The nanobody covers a surface of a DUF2442 domain-containing protein from Bacteroidota where strands, helices and loops meet, bringing acidic, basic and hydrophobic side chains close together. The structures and outcomes described here are all computed, and no affinity measurement supports them.

Target sequence: MSRLTASNVWFSENRIFMELSDGRIIGCPTQWFPRLDKAPIEQKNKWELIAGGTGVHWEDLDEDLSVEGMLTFRK

Starting nanobody: QVQLVESGGGSVQAGGSLRLSCAASGNTLLIARFGWFRQAPGKEREGVAALKTLSLRTYYADSVKGRFTVSLDNAKNTVYLQMNSLKPEDTALYYCAAKLWSYGTPYDPFEGYDYWGQGTQVTVSA

Predicted complex (target, then binder):
Amino acid sequence: MSRLTASNVWFSENRIFMELSDGRIIGCPTQWFPRLDKAPIEQKNKWELIAGGTGVHWEDLDEDLSVEGMLTFRK
Amino acid sequence: QVQLVESGGGSVQAGGSLRLSCAASGNTLLIARFGWFRQAPGKEREGVAALKTLSLRTYYADSVKGRFTVSLDNAKNTVYLQMNSLKPEDTALYYCAAKLWSYGTPYDPFEGYDYWGQGTQVTVSA
């Protein structure tokens, strides 16, 4: 099975977006991630891909997002 | 579903070392953070060390900083707690715990854990 990875991340209209390796773009409310939500845009844009693109990391916010987790989130 | 099985507990004299292991099985790709906790008789359970699975960032209780090290072997889905310079105060039942990816994640590295192991006893004699 191939693992989905992120290729790009951006923020617009109170949402975080990820472009995925299979061509999909997914978006979630930034309120789901309070440290991202409260951060200024300059900090939000300081993301890096980790774990071969299966994760996104914000060092200054101590925030990690999993591509697989974003697709399978449970309430 | 995630299952966690601890091992490596035992008895040791003060100043000694032990390494605890926690083998994870089941839906392990959903684990965002591992934690090690301990509970001594008559005391509340407390967080000891935590590790985020993607970034491998680690967190420690002040009482163990510099003595304990948490690490992860992704190939084995096993998290370790290396405990050095052990003191009698470290005597406790040690638990492994896992927190799944979720939204609204607590910022405290020792809160919000979803799955727990059965525990492994560590006894440190003077």

Residues are numbered sequentially along each chain, without an antibody numbering scheme. Every substitution is in the binder, and each trial modifies and is compared with the incumbent, the best design up to that point.

Trial 1 changes serine 102 to threonine in CDR3, where the serine only grazes target Phe73. Predicted binding is essentially unchanged, and the starting design remains the incumbent. Threonine grazes the same ring, so its extra methyl group seems to add little. Elsewhere, binder Leu54 and Trp101 gain contacts with target Ile50 and Leu65, respectively, to no evident benefit.

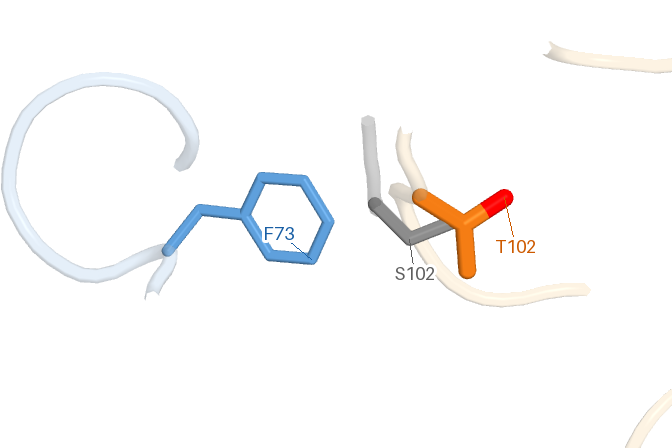
Serine 102 to threonine beside target Phe73, with the old side chain gray, the new one orange and target residues blue. In every panel, a dashed line is a polar contact in that particular model; the text goes by what most predictions agree on, which may be fewer bonds.

Trial 2 changes lysine 52 to histidine in CDR2. The lysine forms a salt bridge and a hydrogen bond to the backbone at target Asp62, rests against Asp64 and lies near the like-charged Arg35. The substitution is predicted to impair binding severely and is discarded. No reliable binding geometry emerges, probably because the shorter, largely neutral histidine cannot sustain the pairing with Asp62.

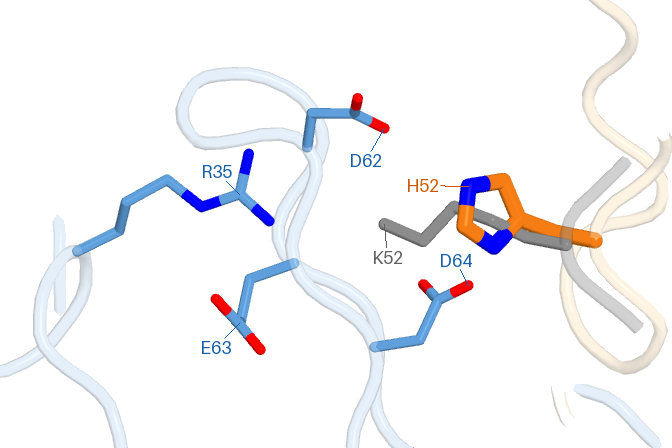
Lysine 52 to histidine, with target Arg35, Asp62, Glu63 and Asp64.

Trial 3 combines leucine 30 to histidine in CDR1 with lysine 52 to asparagine and serine 55 to arginine in CDR2. Leu30 brushes target Thr72, Lys52 pairs with Asp62, and Ser55 hydrogen-bonds to Asp64. A large impairment of binding is predicted, so the incumbent stays. The complex cannot be modelled with confidence. Losing the lysine's charge is a plausible cause, although the other substitutions may contribute.

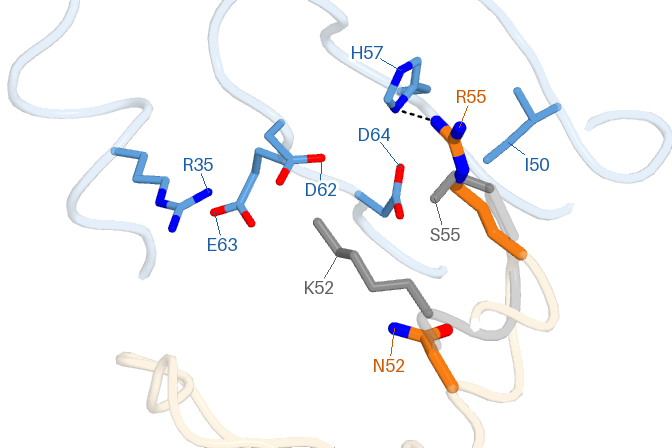
Serine 55 to arginine and lysine 52 to asparagine, with target residues including Ile50, His57, Asp62 and Asp64.

Trial 4 changes tryptophan 101 to phenylalanine, tyrosine 103 to threonine and threonine 105 to serine, all in CDR3. On the target, Trp101 lies against Asp64, Ser66 and Gly69, Tyr103 meets Trp32, Phe73 and Lys75, and Thr105 skims Trp32. The set is predicted to improve binding and becomes the incumbent. Phe101 now contacts Ser66 and Phe73, Thr103 keeps Trp32 and Phe73, and Ser105 skims Arg35, while binder Leu54 gains Ile50 and Gly55. Smaller side chains may let the loops settle more closely, but no single substitution can be credited.

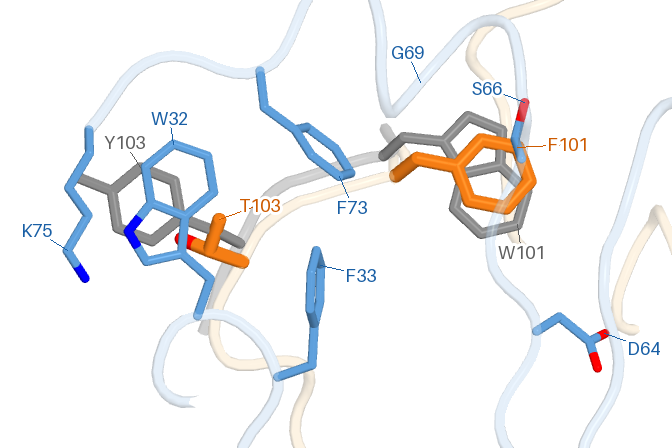
Tryptophan 101 to phenylalanine and tyrosine 103 to threonine, with target residues including Trp32, Ser66, Phe73 and Lys75.

Trial 5 introduces serine 55 to arginine, serine 102 to glycine and threonine 103 to valine. Ser55 hydrogen-bonds to target Asp64, Ser102 lightly touches Phe33 and Phe73, and Thr103 sits against Trp32 and Phe73. Together they are predicted to impair binding greatly, and none is kept. Gly102 and Val103 preserve the old contacts, whereas Arg55 leaves Asp64 for a salt bridge with Glu48 and packing against Ile50 and His57. Binder Lys52 and Arg57 lose their packing against Asp64 and Asp62, respectively, suggesting a poorer fit along the acidic strand despite the new ion pair.

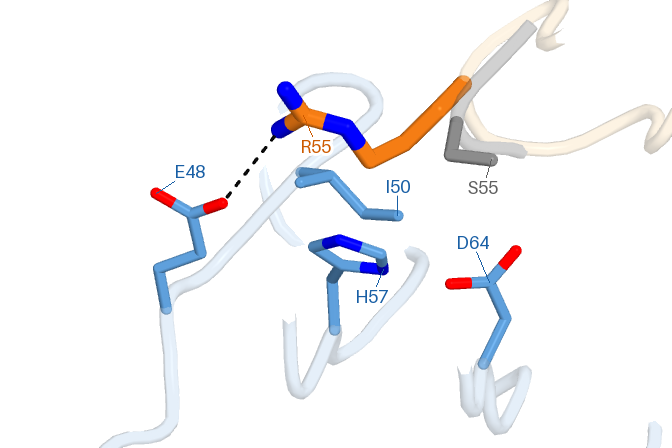
Serine 55 to arginine, with target Glu48, Ile50, His57 and Asp64.

Trial 6 changes arginine 57 to tyrosine and tyrosine 59 to leucine in CDR2, along with serine 102 to alanine. Arg57 forms salt bridges with target Glu59 and Asp62, Tyr59 hydrogen-bonds to Asp62, and Ser102 grazes Phe33 and Phe73. The prediction is for sharply impaired binding, which leaves the incumbent in place. The variant has no dependable bound orientation. Removing both a positive charge and a hydrogen-bond partner from around Asp62 is a likely explanation, though neither is tested alone.

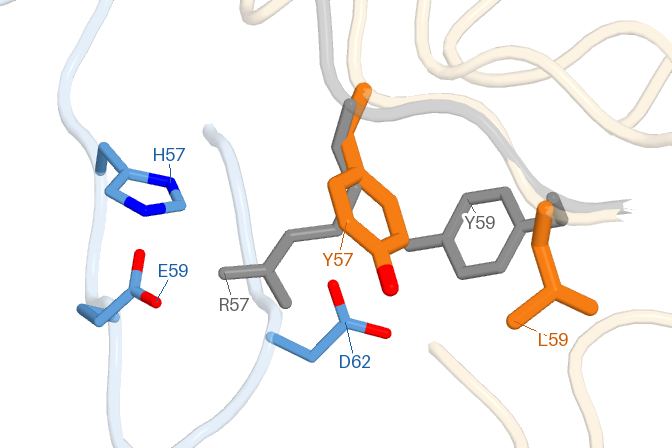
Arginine 57 to tyrosine and tyrosine 59 to leucine, with target His57, Glu59 and Asp62.

Trial 7 brings together leucine 54 to phenylalanine in CDR2 and, in CDR3, glycine 104 to arginine and tyrosine 107 to methionine. Leu54 covers target Ile50, Gly55, Asp64 and Ser66, Gly104 shares a backbone hydrogen bond with Trp32, and Tyr107 leans on Arg35. This combination is predicted to improve binding, and all three substitutions carry forward. Phe54 adds Ala51 to the leucine's partners, and Arg104 lies against Trp32 and Pro34. Met107 contacts Pro34 and Arg35, hydrogen-bonding to the latter through its backbone. Binder Phe101 also gains Asp64 and Leu65, and Ser102 gains Gly69. The broader packing may together outweigh the polar bonds that binder Lys52 and Ser55 lose with Asp64.

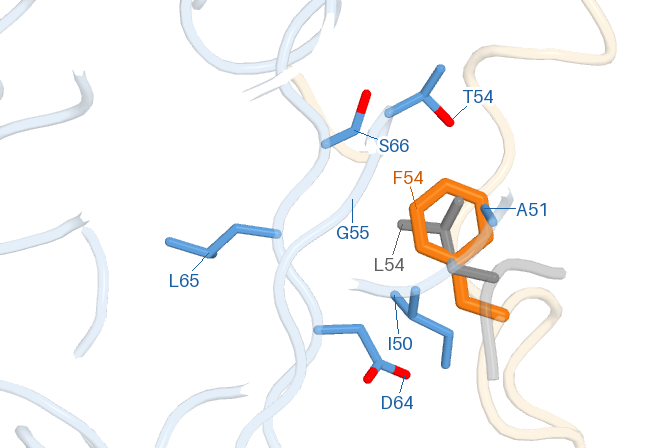
Leucine 54 to phenylalanine, with target residues including Ile50, Ala51, Gly55, Asp64 and Ser66.

Trial 8 changes proline 106 to threonine in CDR3, where the proline makes only glancing contact with target Arg35. Binding is predicted to improve, making this variant the incumbent. Threonine touches Arg35 just as lightly, so its own contacts do not explain the gain. Binder Arg104 trades Pro34 for Phe73, which suggests that freeing the backbone from the proline ring lets the loop rearrange.

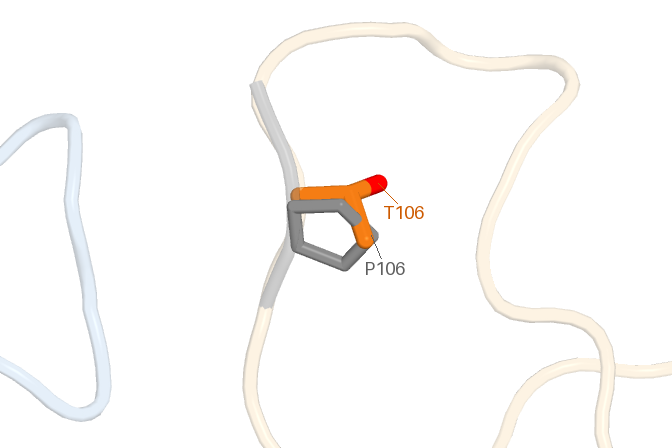
Proline 106 to threonine, with no target residue near enough to be drawn.

Trial 9 substitutes at three sites: lysine 52 to arginine, serine 102 to phenylalanine and threonine 103 to isoleucine. Lys52 pairs with target Asp62, Ser102 now rests on Gly69 and shares a backbone hydrogen bond with Arg74, and Thr103 brushes Phe73 and Arg74. The variant is set aside, as it is predicted to impair binding markedly. Its placement on the target is uncertain. Arginine preserves the charge at position 52, so its shape or the added bulk in CDR3 may be responsible.

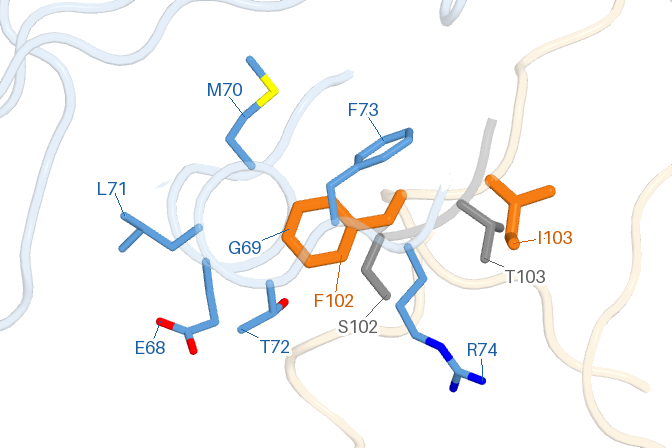
Serine 102 to phenylalanine and threonine 103 to isoleucine, overlaid on the incumbent's pose, with target residues including Gly69, Phe73 and Arg74.

Trial 10 changes serine 105 to threonine. In the incumbent, this serine shares a backbone hydrogen bond with target Trp32, sits against Phe33 and hydrogen-bonds to Glu63. The substitution is predicted to impair binding severely, and serine is retained. No well-defined complex results. The starting design accommodates threonine here with little target contact, so the methyl group probably becomes an obstacle only once the loop lies close to the target.

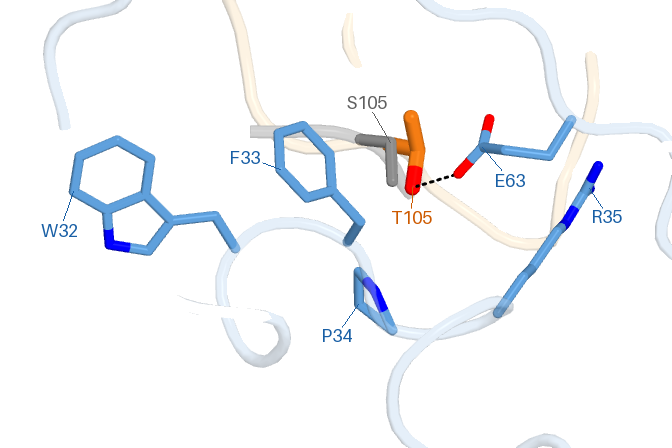
Serine 105 to threonine, with target Trp32, Phe33, Pro34, Arg35 and Glu63.

Trial 11 changes arginine 104 to histidine, at a site where the arginine lies against target Trp32 and Phe73. Predicted binding is heavily impaired, and the incumbent stands. The model yields no trustworthy arrangement of the two chains. A long, cationic side chain suits aromatic faces, and histidine may lack the reach and charge to replace it in this version of the loop.

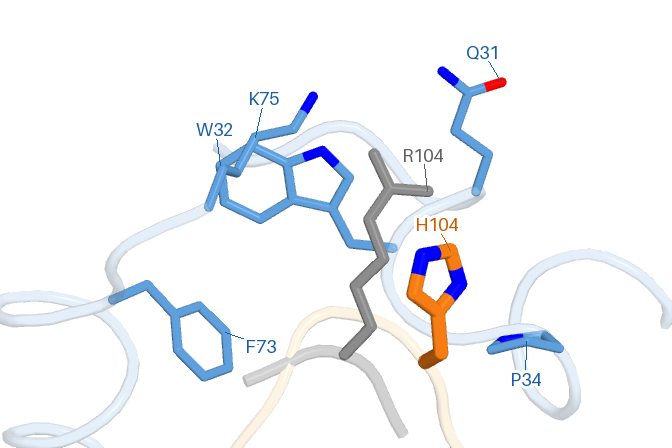
Arginine 104 to histidine, with target residues including Trp32, Pro34 and Phe73.

Trial 12 combines lysine 52 to glutamine, phenylalanine 101 to glutamine and serine 105 to tryptophan. Lys52 pairs with target Asp62, Phe101 covers Asp64, Leu65 and Ser66, and Ser105 engages Trp32, Phe33 and Glu63. These substitutions are predicted to impair binding substantially and are dropped. The bound geometry is unresolved, and the lost charge, the lost ring or crowding at position 105 could each account for that.

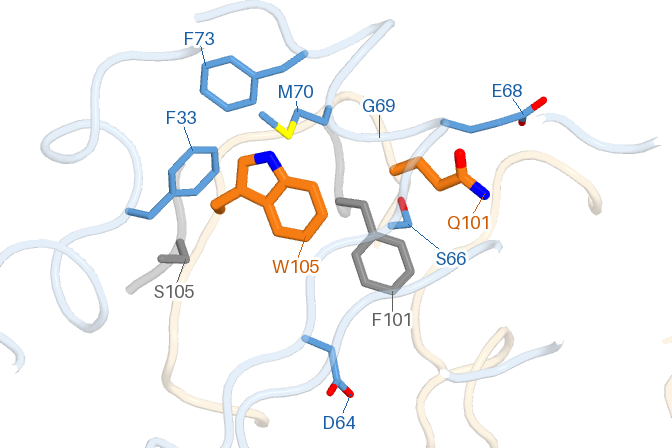
Serine 105 to tryptophan and phenylalanine 101 to glutamine, with target residues including Phe33, Asp64, Ser66 and Phe73.

Trial 13 changes phenylalanine 101 to histidine, arginine 104 to serine and methionine 107 to tyrosine. On the target, Phe101 covers Asp64 to Ser66, Arg104 meets Trp32 and Phe73, and Met107 contacts Pro34 and Arg35. With a steep impairment of binding predicted, the incumbent is unchanged. No convincing complex forms in the model. Packing is plausibly weakened at positions 101 and 104, while tyrosine 107, tolerated earlier, has an unknown share in the result.

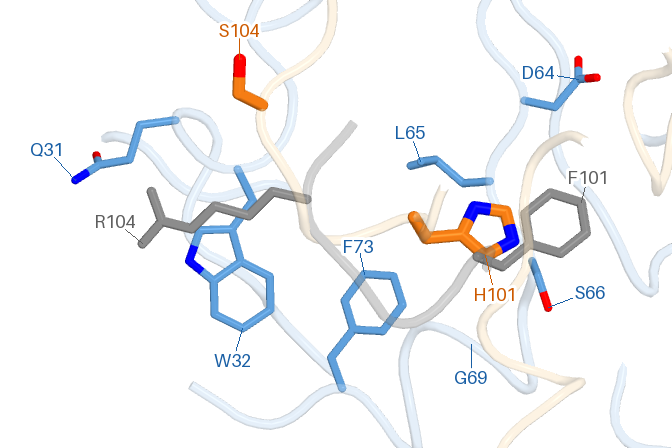
Phenylalanine 101 to histidine and arginine 104 to serine, with target residues including Trp32, Leu65, Ser66 and Phe73.

Trial 14 introduces serine 55 to isoleucine, phenylalanine 101 to tryptophan and serine 102 to lysine. Ser55 now only skims target Ile50, His57 and Asp64, Phe101 covers Asp64 to Ser66, and Ser102 engages Gly69 and Arg74. The trio is predicted to impair binding greatly and is not adopted. The binder finds no reliable position. All three side chains grow, which may crowd the remodelled interface, and lysine could also be repelled by Arg74.

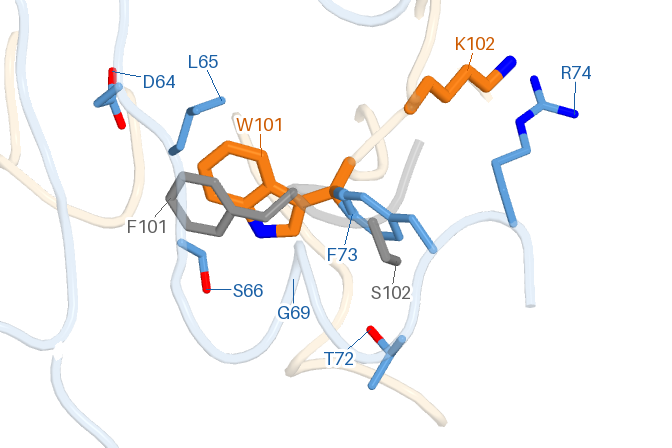
Phenylalanine 101 to tryptophan and serine 102 to lysine, with target residues including Leu65, Ser66, Gly69 and Arg74.

Trial 15 changes serine 102 to histidine, arginine 104 to valine and threonine 106 to tryptophan. Ser102 engages target Gly69 and Arg74, Arg104 meets Trp32 and Phe73, and Thr106 grazes Arg35. Binding is predicted to be far poorer, so none carries forward. The docking geometry is again uncertain. Losing Arg104 may be enough, as in trial 11, though the two added rings could also disturb the loop.

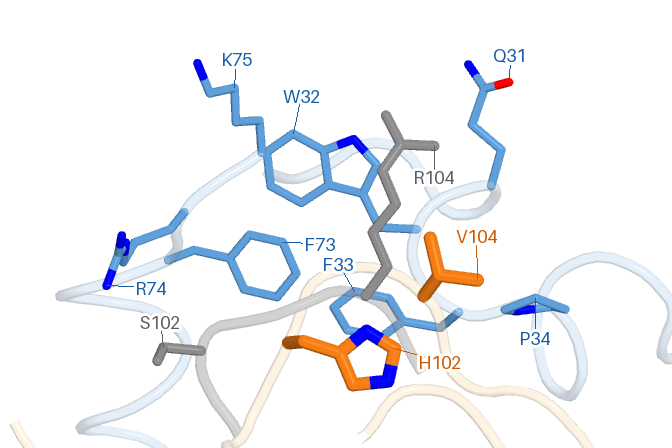
Serine 102 to histidine and arginine 104 to valine, overlaid on the incumbent's pose, with target residues including Trp32, Phe73 and Arg74.

Trial 16 combines leucine 30 to serine, phenylalanine 54 to leucine and serine 102 to phenylalanine. Leu30 now rests on target Glu68, Phe54 spans Ile50, Ala51, Gly55, Asp64 and Ser66, and Ser102 engages Gly69 and Arg74. The combination is predicted to impair binding considerably, and the incumbent holds. Ser30 makes no lasting contact, and Leu54 no longer reaches Ala51 or Gly55. Phe102 contacts Phe33, Gly69, Met70 and Phe73 but lacks the backbone bond to Arg74. Binder Arg57 also loses some contact with Glu59 and Asp62, although Lys52 gains a salt bridge with Asp64. The new contacts apparently fail to offset these scattered losses.

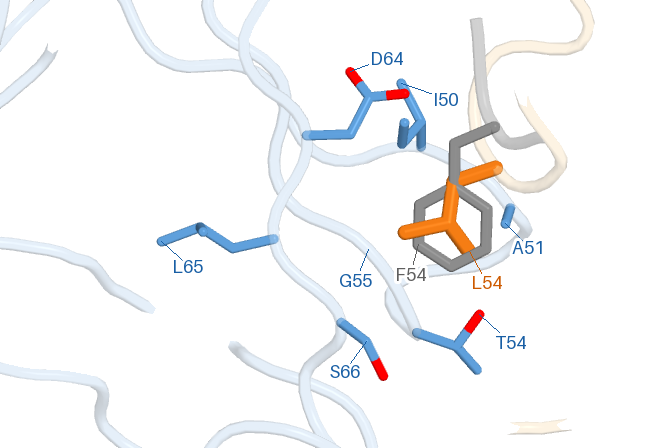
Phenylalanine 54 to leucine, with target residues including Ile50, Ala51, Gly55, Asp64 and Ser66.

The best design overall is that of trial 8, which carries the substitutions of trials 4, 7 and 8. Its interface is modelled with confidence, and it is predicted to bind far better than the starting nanobody.

Final nanobody: QVQLVESGGGSVQAGGSLRLSCAASGNTLLIARFGWFRQAPGKEREGVAALKTFSLRTYYADSVKGRFTVSLDNAKNTVYLQMNSLKPEDTALYYCAAKLFSTRSTMDPFEGYDYWGQGTQVTVSA

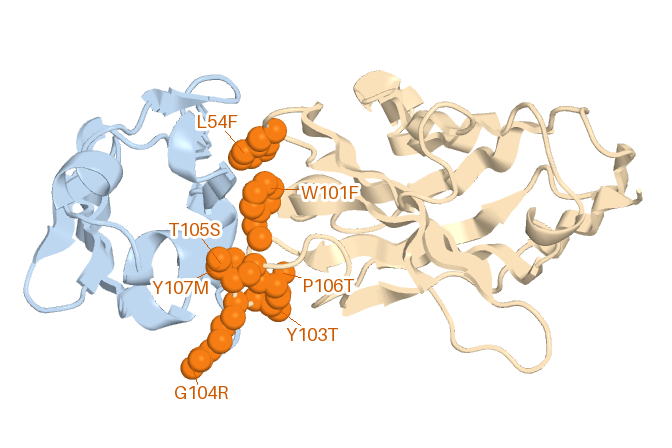
The final complex, with the target pale blue, the binder pale orange and side chains that differ from the start shown as orange spheres.

The predictions favor a binder that meets the target's acidic residues with positive charges and hydrogen-bond donors. Binder Lys52, Arg57 and Tyr59 converge on target Asp62, and Arg57 also pairs with Glu59. Next to this cluster, the favored design uses hydrophobic packing, with binder Phe54 over Ile50, Ala51 and Gly55, Phe101 along Asp64 to Ser66, and Leu30 against Glu68. Both phenylalanines arrive with other substitutions, so their individual contributions are uncertain.

In CDR3, the predictions favor long, flexible side chains on the target's aromatic and helical surface, with Arg104 against Trp32 and Phe73 and Met107 against Pro34 and Arg35. They favor small serines at 102 and 105, where the binder's backbone bonds to target Arg74 and Trp32, and threonine over proline at 106. Once the loop has this form, single substitutions argue against even an extra methyl group at 105 or histidine at 104. Replacing Lys52, stripping the other partners from Asp62, or adding bulk at 55 or 102 is also best avoided, although most of that evidence comes from combined substitutions.